# Nanobody substitutions against a DUF469 protein

The target was a DUF469 domain-containing protein from Piscirickettsiaceae.

Target sequence: MSIEQTTQRNRRLRKKLFVGEFTVHVFEVTLQLKEMSLESFEQFVDEFIDVIEENHLILGGSGDGTRQFRGIVASEKRYASATEEDRKTIEAWLKKQPQCDEATVGELVDMNDVF

Starting nanobody, numbered sequentially along its chain: EVQLVESGGGLVQAGDSLRLSCTASGRTRRRETMAWFRQAPGKEREFVSVIDTKFGITDYADSVRGRFSISADSAKNTVYLQMNSLKPEDTAVYYCAVALIPIFEPPVSESQFHHWGQGTQVTVSS

Nobody measured binding here; every structure and outcome was a computed prediction.

## 1. Ile101Leu and Phe104Tyr

We began in the binder's CDR3 loop with Ile101Leu and Phe104Tyr, which by the model's reckoning made about as good a binder as our first incumbent, the starting sequence. Leu101 traded the target's Leu59 for Phe41, while Tyr104 kept only Gly60 of the phenylalanine's partners. The binder shifted, losing Pro102's backbone hydrogen bond to target Gly61 but finding contacts through CDR2. Gains and losses perhaps cancelled, and the incumbent stayed.

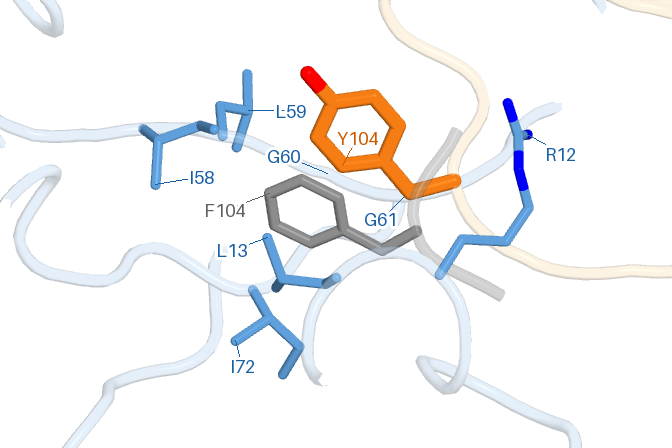
Phe104Tyr near target Ile58, Leu59 and Gly60, with the old side chain gray, the new one orange and target residues blue. Each close-up shows one of several predicted models, with close polar atoms joined by dashes; the text goes by what most predictions agree on, which may be fewer bonds.

## 2. Arg30His, Pro102Arg and Pro106Asp

Arg30His in CDR1, with Pro102Arg and Pro106Asp in CDR3, produced tighter predicted binding than the incumbent. His30 gave up salt bridges to the target's helical Asp46 and Asp50, but still touched the first and hydrogen-bonded to the second. Arg102 kept the backbone bond to target Gly61 and reached Leu17. Where proline had only grazed the target, Asp106 hydrogen-bonded to the backbone of Arg11 and Arg12, a natural role for a carboxylate near a helix's start. Any of these might have helped, and all were carried forward.

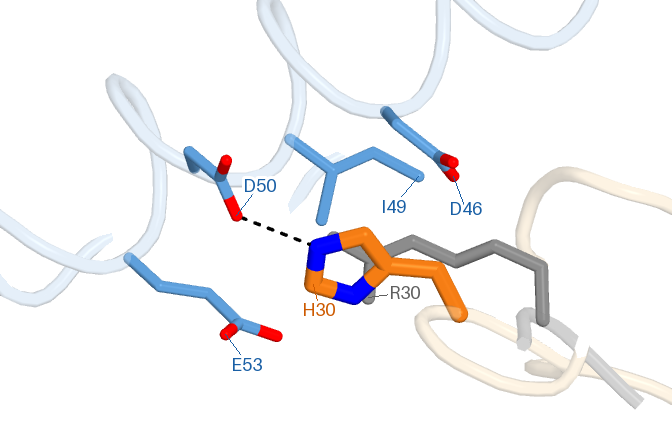
Arg30His beside target Asp46, Ile49 and Asp50.

## 3. Arg27Asn and Lys54Asn

It seemed from the prediction that Arg27Asn and Lys54Asn left affinity far lower. In CDR1, Asn27 found a hydrogen bond to target Asp46 where the incumbent's arginine had no settled partner. In CDR2, however, Asn54 lost the lysine's salt bridge to target Glu53, and the binder shifted, shedding hydrophobic contacts. Removing positive charge opposite an acidic helix was a plausible cause. We kept design 2.

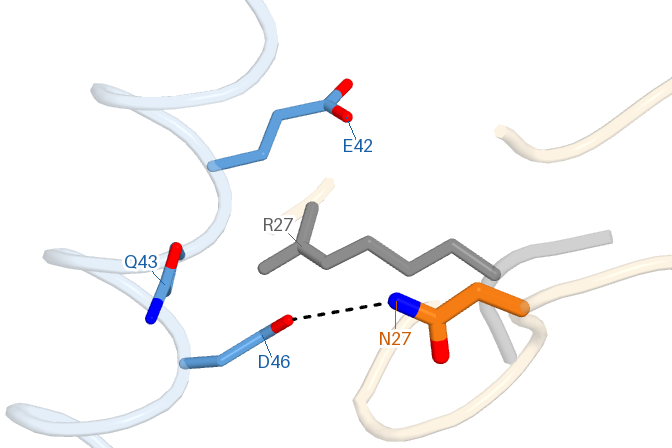
Arg27Asn near target Glu42, Gln43 and Asp46.

## 4. Arg29Thr, Ile57Val and Asp59Leu

With Arg29Thr in CDR1 and Ile57Val and Asp59Leu in CDR2, the binder's affinity was expected to fall steeply. No reliable placement emerged, so we could only consider what had been removed. Arg29 had formed a salt bridge with target Asp50, Asp59 another with target Arg12, and Ile57 had rested on the target's Lys16 and Leu17. Losing both charge pairs may have been too much, and the incumbent remained.

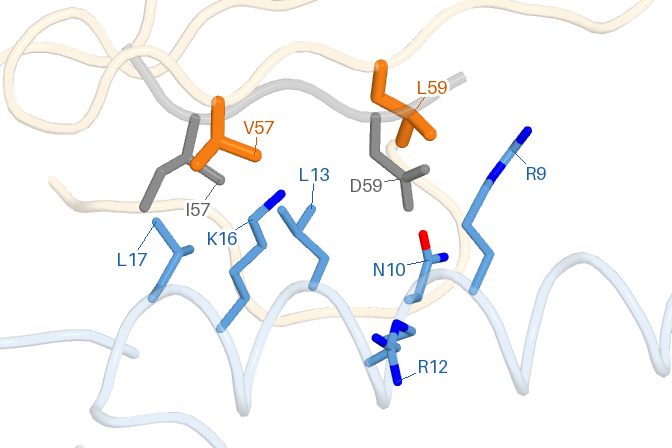
Ile57Val and Asp59Leu near target Arg12, Lys16 and Leu17.

## 5. Arg27Gln, Asp59Ala and Ser111Ile

Next came Arg27Gln, Asp59Ala and Ser111Ile, by the model's reckoning a much weaker binder than the incumbent. CDR1 position 27 had no lasting contact before or after, and Ile111 in CDR3 brought a hydrocarbon against the target's charged Asp64. Ala59 could not pair with target Arg12, and as the binder moved, its neighbouring Ile57 left the target's Lys16 and Leu17. That suggested Asp59 helped anchor CDR2. Design 2 stayed.

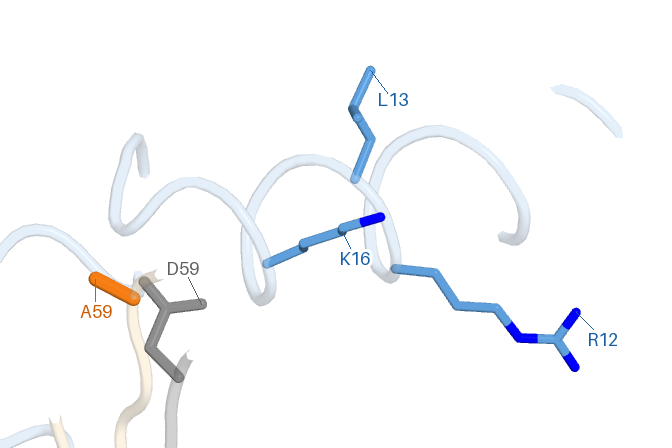
Asp59Ala opposite target Arg12, Leu13 and Lys16.

## 6. Phe104Ile

Phe104Ile alone, compared with the incumbent, produced tighter modelled binding. This CDR3 phenylalanine had touched the target's Leu17, Phe18, Gly60 and Ile72, with a backbone bond to Arg14. Isoleucine settled on the strand residues Gly60, Gly61 and Ile72, while the binder's Thr28 reached target Asp46 and its Leu100 reached target Val45. Glycines leave a strand's face exposed, and a compact, branched side chain may have fitted there more comfortably than a ring. This became the incumbent.

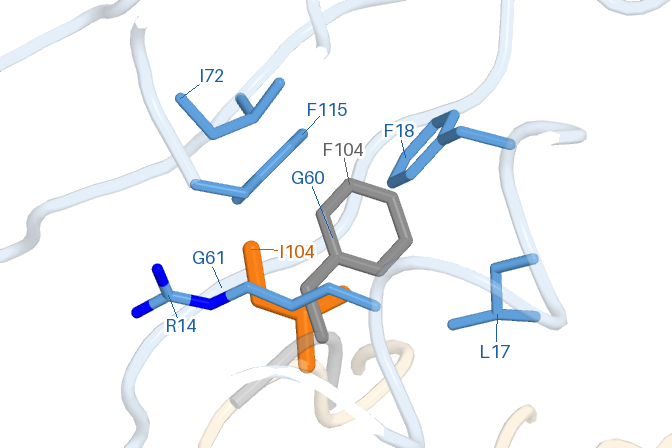
Phe104Ile among target Phe18, Gly60, Gly61 and Ile72.

## 7. Leu100Tyr, Arg102Ser and Asp106Met

Leu100Tyr, Arg102Ser and Asp106Met, all in CDR3, appeared to leave predicted affinity much lower. Tyr100 retained the leucine's contacts with target Glu42 and Val45, adding a hydrogen bond to the glutamate. Ser102 kept the backbone pairing with target Gly61 but lost the arginine's bond to the Leu59 backbone. Met106 touched target Arg9, whereas aspartate had lain loosely by Arg12. The binder shifted, perhaps because CDR3 was less well seated, and we retained design 6.

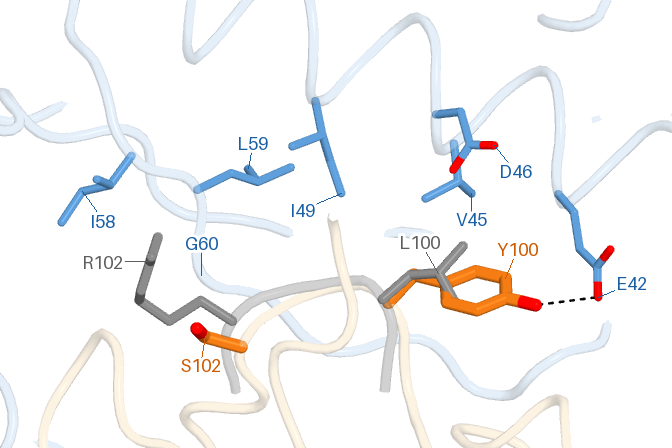
Leu100Tyr and Arg102Ser near target Glu42, Val45 and Leu59.

## 8. His30Gly, Arg102Trp and Ile104Leu

Were the binder to carry His30Gly, Arg102Trp and Ile104Leu, its computed affinity would drop sharply. Gly30 abandoned the histidine's hold on target Asp46, Ile49 and Asp50. Trp102 spread across the target strand from Ile58 to Gly60 but lost the hydrogen bond to Leu59, while Leu104 kept isoleucine's partners. The first two were therefore the likelier culprits, and new CDR1 salt bridges did not compensate. The incumbent stood.

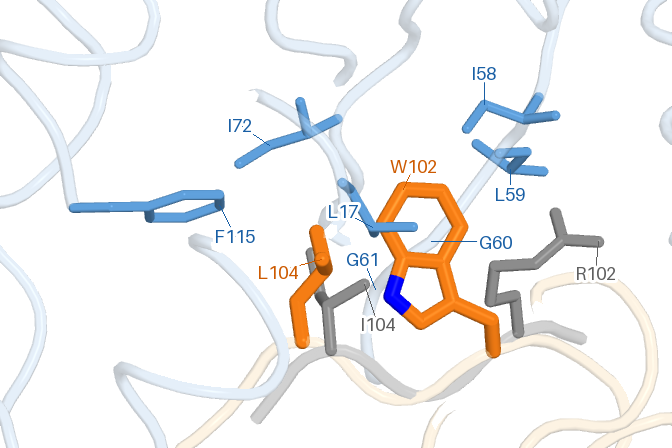
Ile104Leu and Arg102Trp over target Ile58 to Gly61 and Ile72.

## 9. Ser109Arg

The Ser109Arg variant was, in the model's estimate, a weaker binder than the incumbent. This CDR3 serine had no regular partner, and arginine added a salt bridge to target Asp64, while the binder's Thr28 lost target Asp46. The contacts did not clearly explain the decline, though an exposed salt bridge often barely repays the water it displaces. We kept serine.

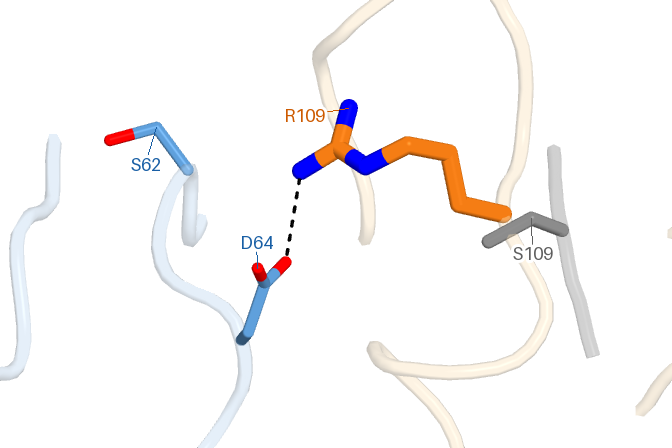
Ser109Arg near target Ser62 and Asp64.

## 10. Arg102Phe and Ile103Lys

Arg102Phe and Ile103Lys in CDR3 produced far looser predicted binding than the incumbent, and the model could not place the binder with confidence. Arg102 had bonded to the backbone of target Leu59 and Gly61, while Ile103 had only brushed Gly61. A phenyl ring could not replace arginine's side-chain hydrogen bonding, though the added lysine might equally have been responsible. Neither was kept.

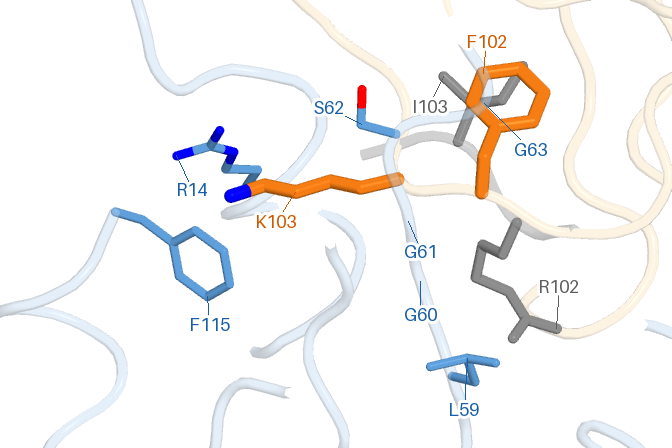
Arg102Phe and Ile103Lys, laid onto the incumbent's pose, near target Leu59 to Ser62.

## 11. Ile104Tyr

It seemed that Ile104Tyr left modelled affinity lower. Tyrosine kept isoleucine's contacts with target Gly60, Gly61 and Ile72, and added Arg14 and Phe18. Elsewhere, though, the binder's Arg102 lost its bond to target Leu59, and its His115 lost contact with target Glu42. As with phenylalanine, a ring here may have gained local contact at the expense of the wider fit. Isoleucine stayed.

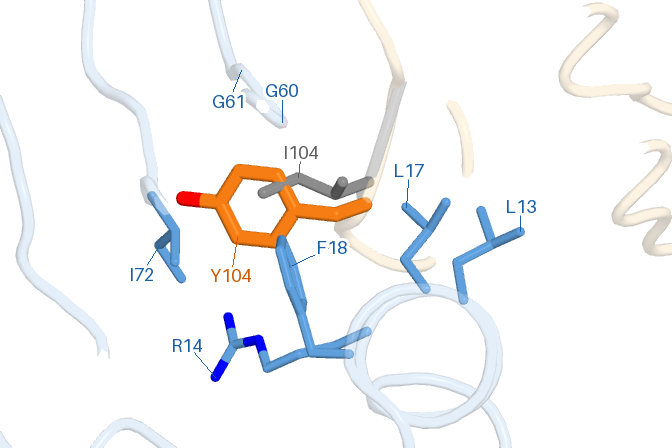
Ile104Tyr among target Arg14, Phe18, Gly60 and Ile72.

## 12. Thr28Glu, Lys54Met and Ile104Gly

With Thr28Glu, Lys54Met and Ile104Gly, one in each CDR, affinity was predicted to fall a long way, and no dependable complex formed. Glu28 put an acid where threonine had touched target Asp46. Met54 removed a salt bridge, made in this incumbent with target Glu76, and Gly104 removed the side chain covering the target's strands. Each could have hurt, and design 6 remained.

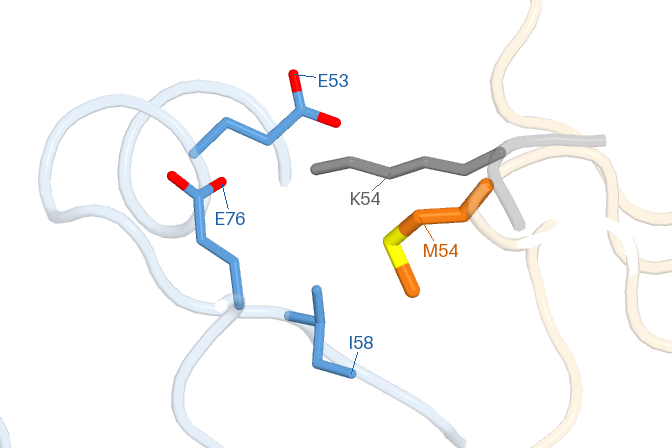
Lys54Met, laid onto the incumbent's pose, near target Glu53, Ile58 and Glu76.

## 13. Thr28Phe, Arg29Gln and Asp59Leu

Thr28Phe, Arg29Gln and Asp59Leu made, by the model's reckoning, a far weaker binder than the incumbent. Its position on the target was uncertain. Phe28 introduced bulk where threonine had met target Asp46, and the other substitutions removed the salt bridges to target Asp50 and Arg12. Design 4 had lost the same pair, strengthening our suspicion without telling us which mattered more. The incumbent was unchanged.

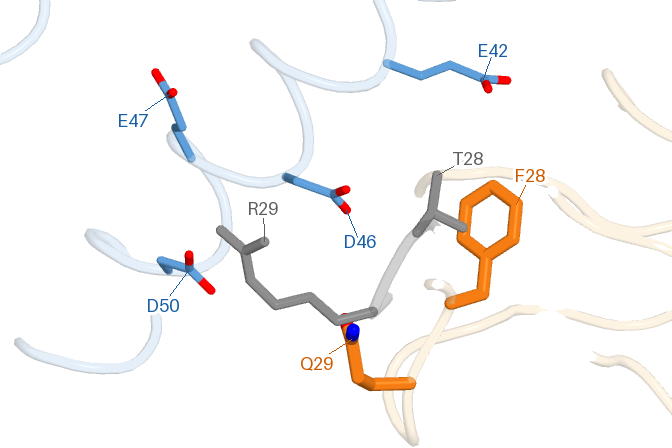
Arg29Gln and Thr28Phe, laid onto the incumbent's pose, near target Asp46 and Asp50.

## 14. Thr28Arg, Leu100His and His114Arg

Thr28Arg in CDR1, with Leu100His and His114Arg in CDR3, produced much looser computed binding, with no trustworthy docking arrangement. Thr28 had touched target Asp46, Leu100 target Glu42 and Val45, and His114 target Leu38. Arginines might have seemed apt beside this acidic helix, but it also carried hydrophobic residues, which the more polar replacements may have covered poorly. We stayed with design 6.

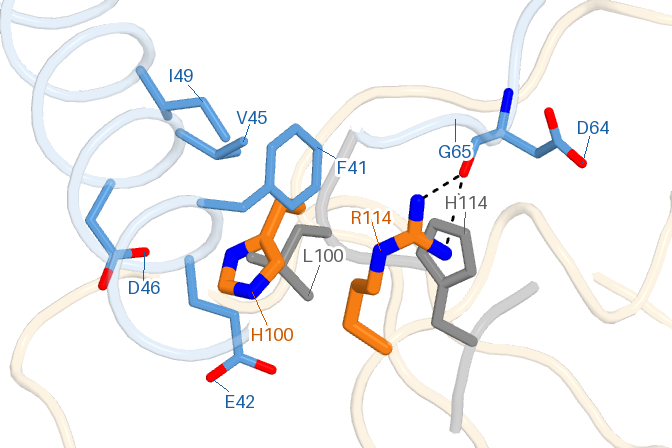
Leu100His and His114Arg near target Phe41, Glu42 and Val45.

## 15. Asp59Ser, Asp106Glu and Gln112Ala

Asp59Ser, Asp106Glu and Gln112Ala appeared to leave predicted affinity lower. In CDR3, the longer Glu106 reached target Asn10 and Leu13, and Ala112, like glutamine, only skimmed the target loop around Asp64. Ser59 lost the salt bridge to target Arg12, which again looked the likeliest cost, although the binder's Arg102 also let go of target Leu59. The incumbent stayed.

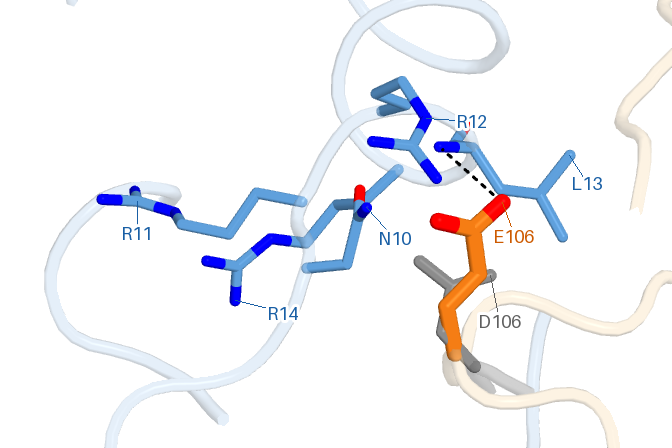
Asp106Glu beside target Asn10, Arg12 and Leu13.

## 16. Glu105Tyr

Should the binder carry Glu105Tyr, the model indicated, its affinity would fall substantially. This CDR3 glutamate had rested on target Ser62; tyrosine added Gly61 and hydrogen-bonded to Arg70. Meanwhile, the binder's Arg102 lost target Leu59 and its Thr28 lost target Asp46. The ring may have unsettled the loop, or the charge may have mattered near the target's arginines, but the contacts hardly explained so large a drop. Glutamate was retained.

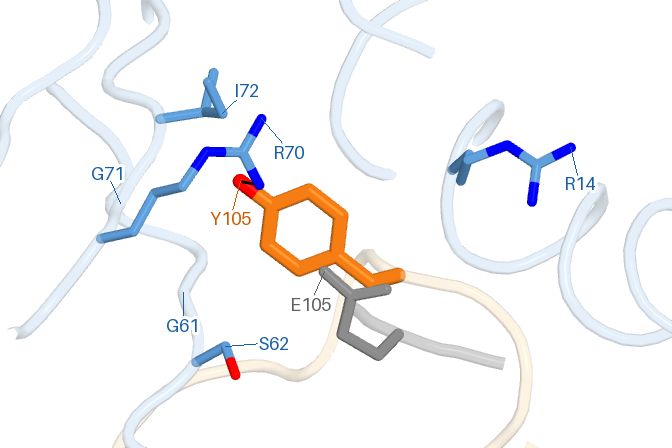
Glu105Tyr near target Arg14, Ser62 and Arg70.

## 17. Ile57Lys and Leu100Lys

The variant with Ile57Lys and Leu100Lys was computed to be a much weaker binder than the incumbent. Lys100 kept leucine's partners and gained a salt bridge to target Asp46, but the binder shifted. Lys57 lost the contact isoleucine had made with target Lys16. Like-charge repulsion there, or a charge close to the target's Val45, could have outweighed the new bridge. Design 6 stood.

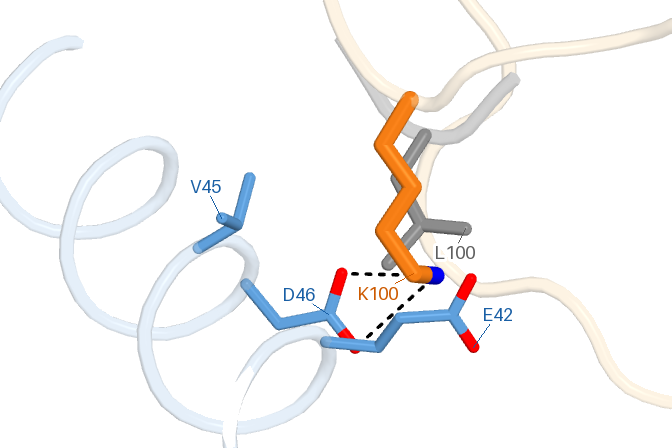
Leu100Lys beside target Glu42, Val45 and Asp46.

## 18. Phe55Leu and Gln112Glu

Phe55Leu in CDR2 and Gln112Glu in CDR3 produced tighter predicted binding than the incumbent. Phenylalanine had leaned on target Ile58, whereas Leu55 only grazed it and Leu17. Glu112 hydrogen-bonded to target Ser62, a suitable partner for a carboxylate, which glutamine had not engaged. The binder's Arg29 also gained a salt bridge to target Asp46. Either the new bonds or reduced bulk could have helped, and both substitutions were kept.

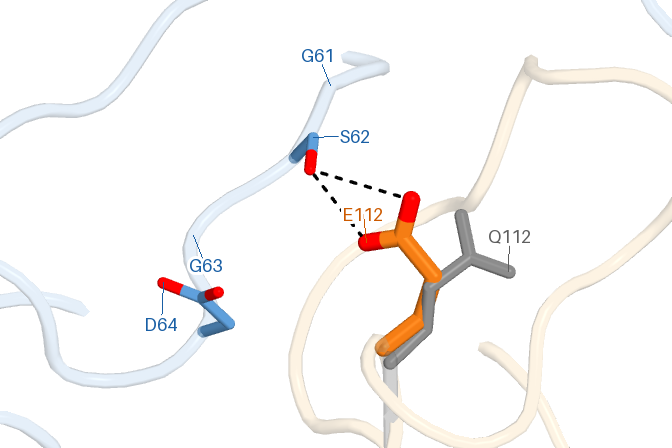
Gln112Glu near target Ser62, Gly63 and Asp64.

## The resulting nanobody

Design 18 was the best overall, carrying Arg30His, Phe55Leu, Pro102Arg, Phe104Ile, Pro106Asp and Gln112Glu. It was predicted to bind far better than the starting nanobody, with moderate confidence in the interface.

Final sequence: EVQLVESGGGLVQAGDSLRLSCTASGRTRHRETMAWFRQAPGKEREFVSVIDTKLGITDYADSVRGRFSISADSAKNTVYLQMNSLKPEDTAVYYCAVALIRIIEDPVSESEFHHWGQGTQVTVSS

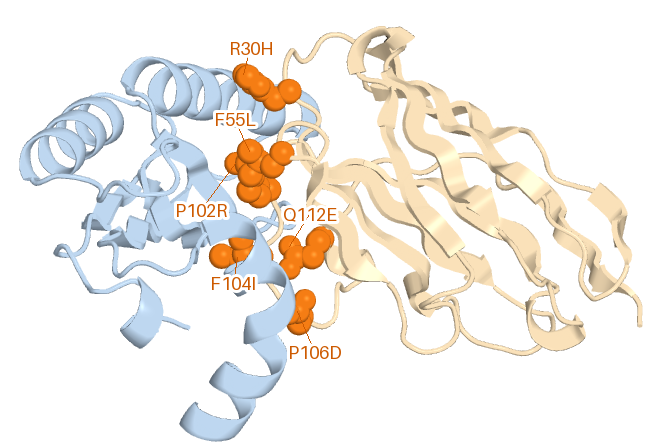
The final complex, with the target pale blue, the binder pale orange and side chains differing from the start as orange spheres.

## What this target wanted

The predictions favored a CDR3 seated on the target's glycine-rich strand. The binder's Arg102 bonded to the backbone of target Leu59 and Gly61, and its compact Ile104 covered target Gly60, Gly61 and Ile72. Single substitutions supported isoleucine over phenylalanine or tyrosine at 104, glutamate over tyrosine at 105, and serine over arginine at 109.

The remaining preferences rested on combined substitutions and were less certain. The target's acidic helix suited the binder's Arg29, His30 and Lys54, with hydrophobic Leu100 over target Val45. The target's basic helix suited the binder's Asp59 and Asp106, with Ile57 against target Lys16 and Leu17. The binder's Glu112 supplied a hydrogen bond to target Ser62.

The predictions argued against removing those charge pairs, putting charges at the binder's hydrophobic contacts, or placing rings at binder positions 102, 104 and 105. An added local contact often came with weaker predicted binding when contacts elsewhere slipped.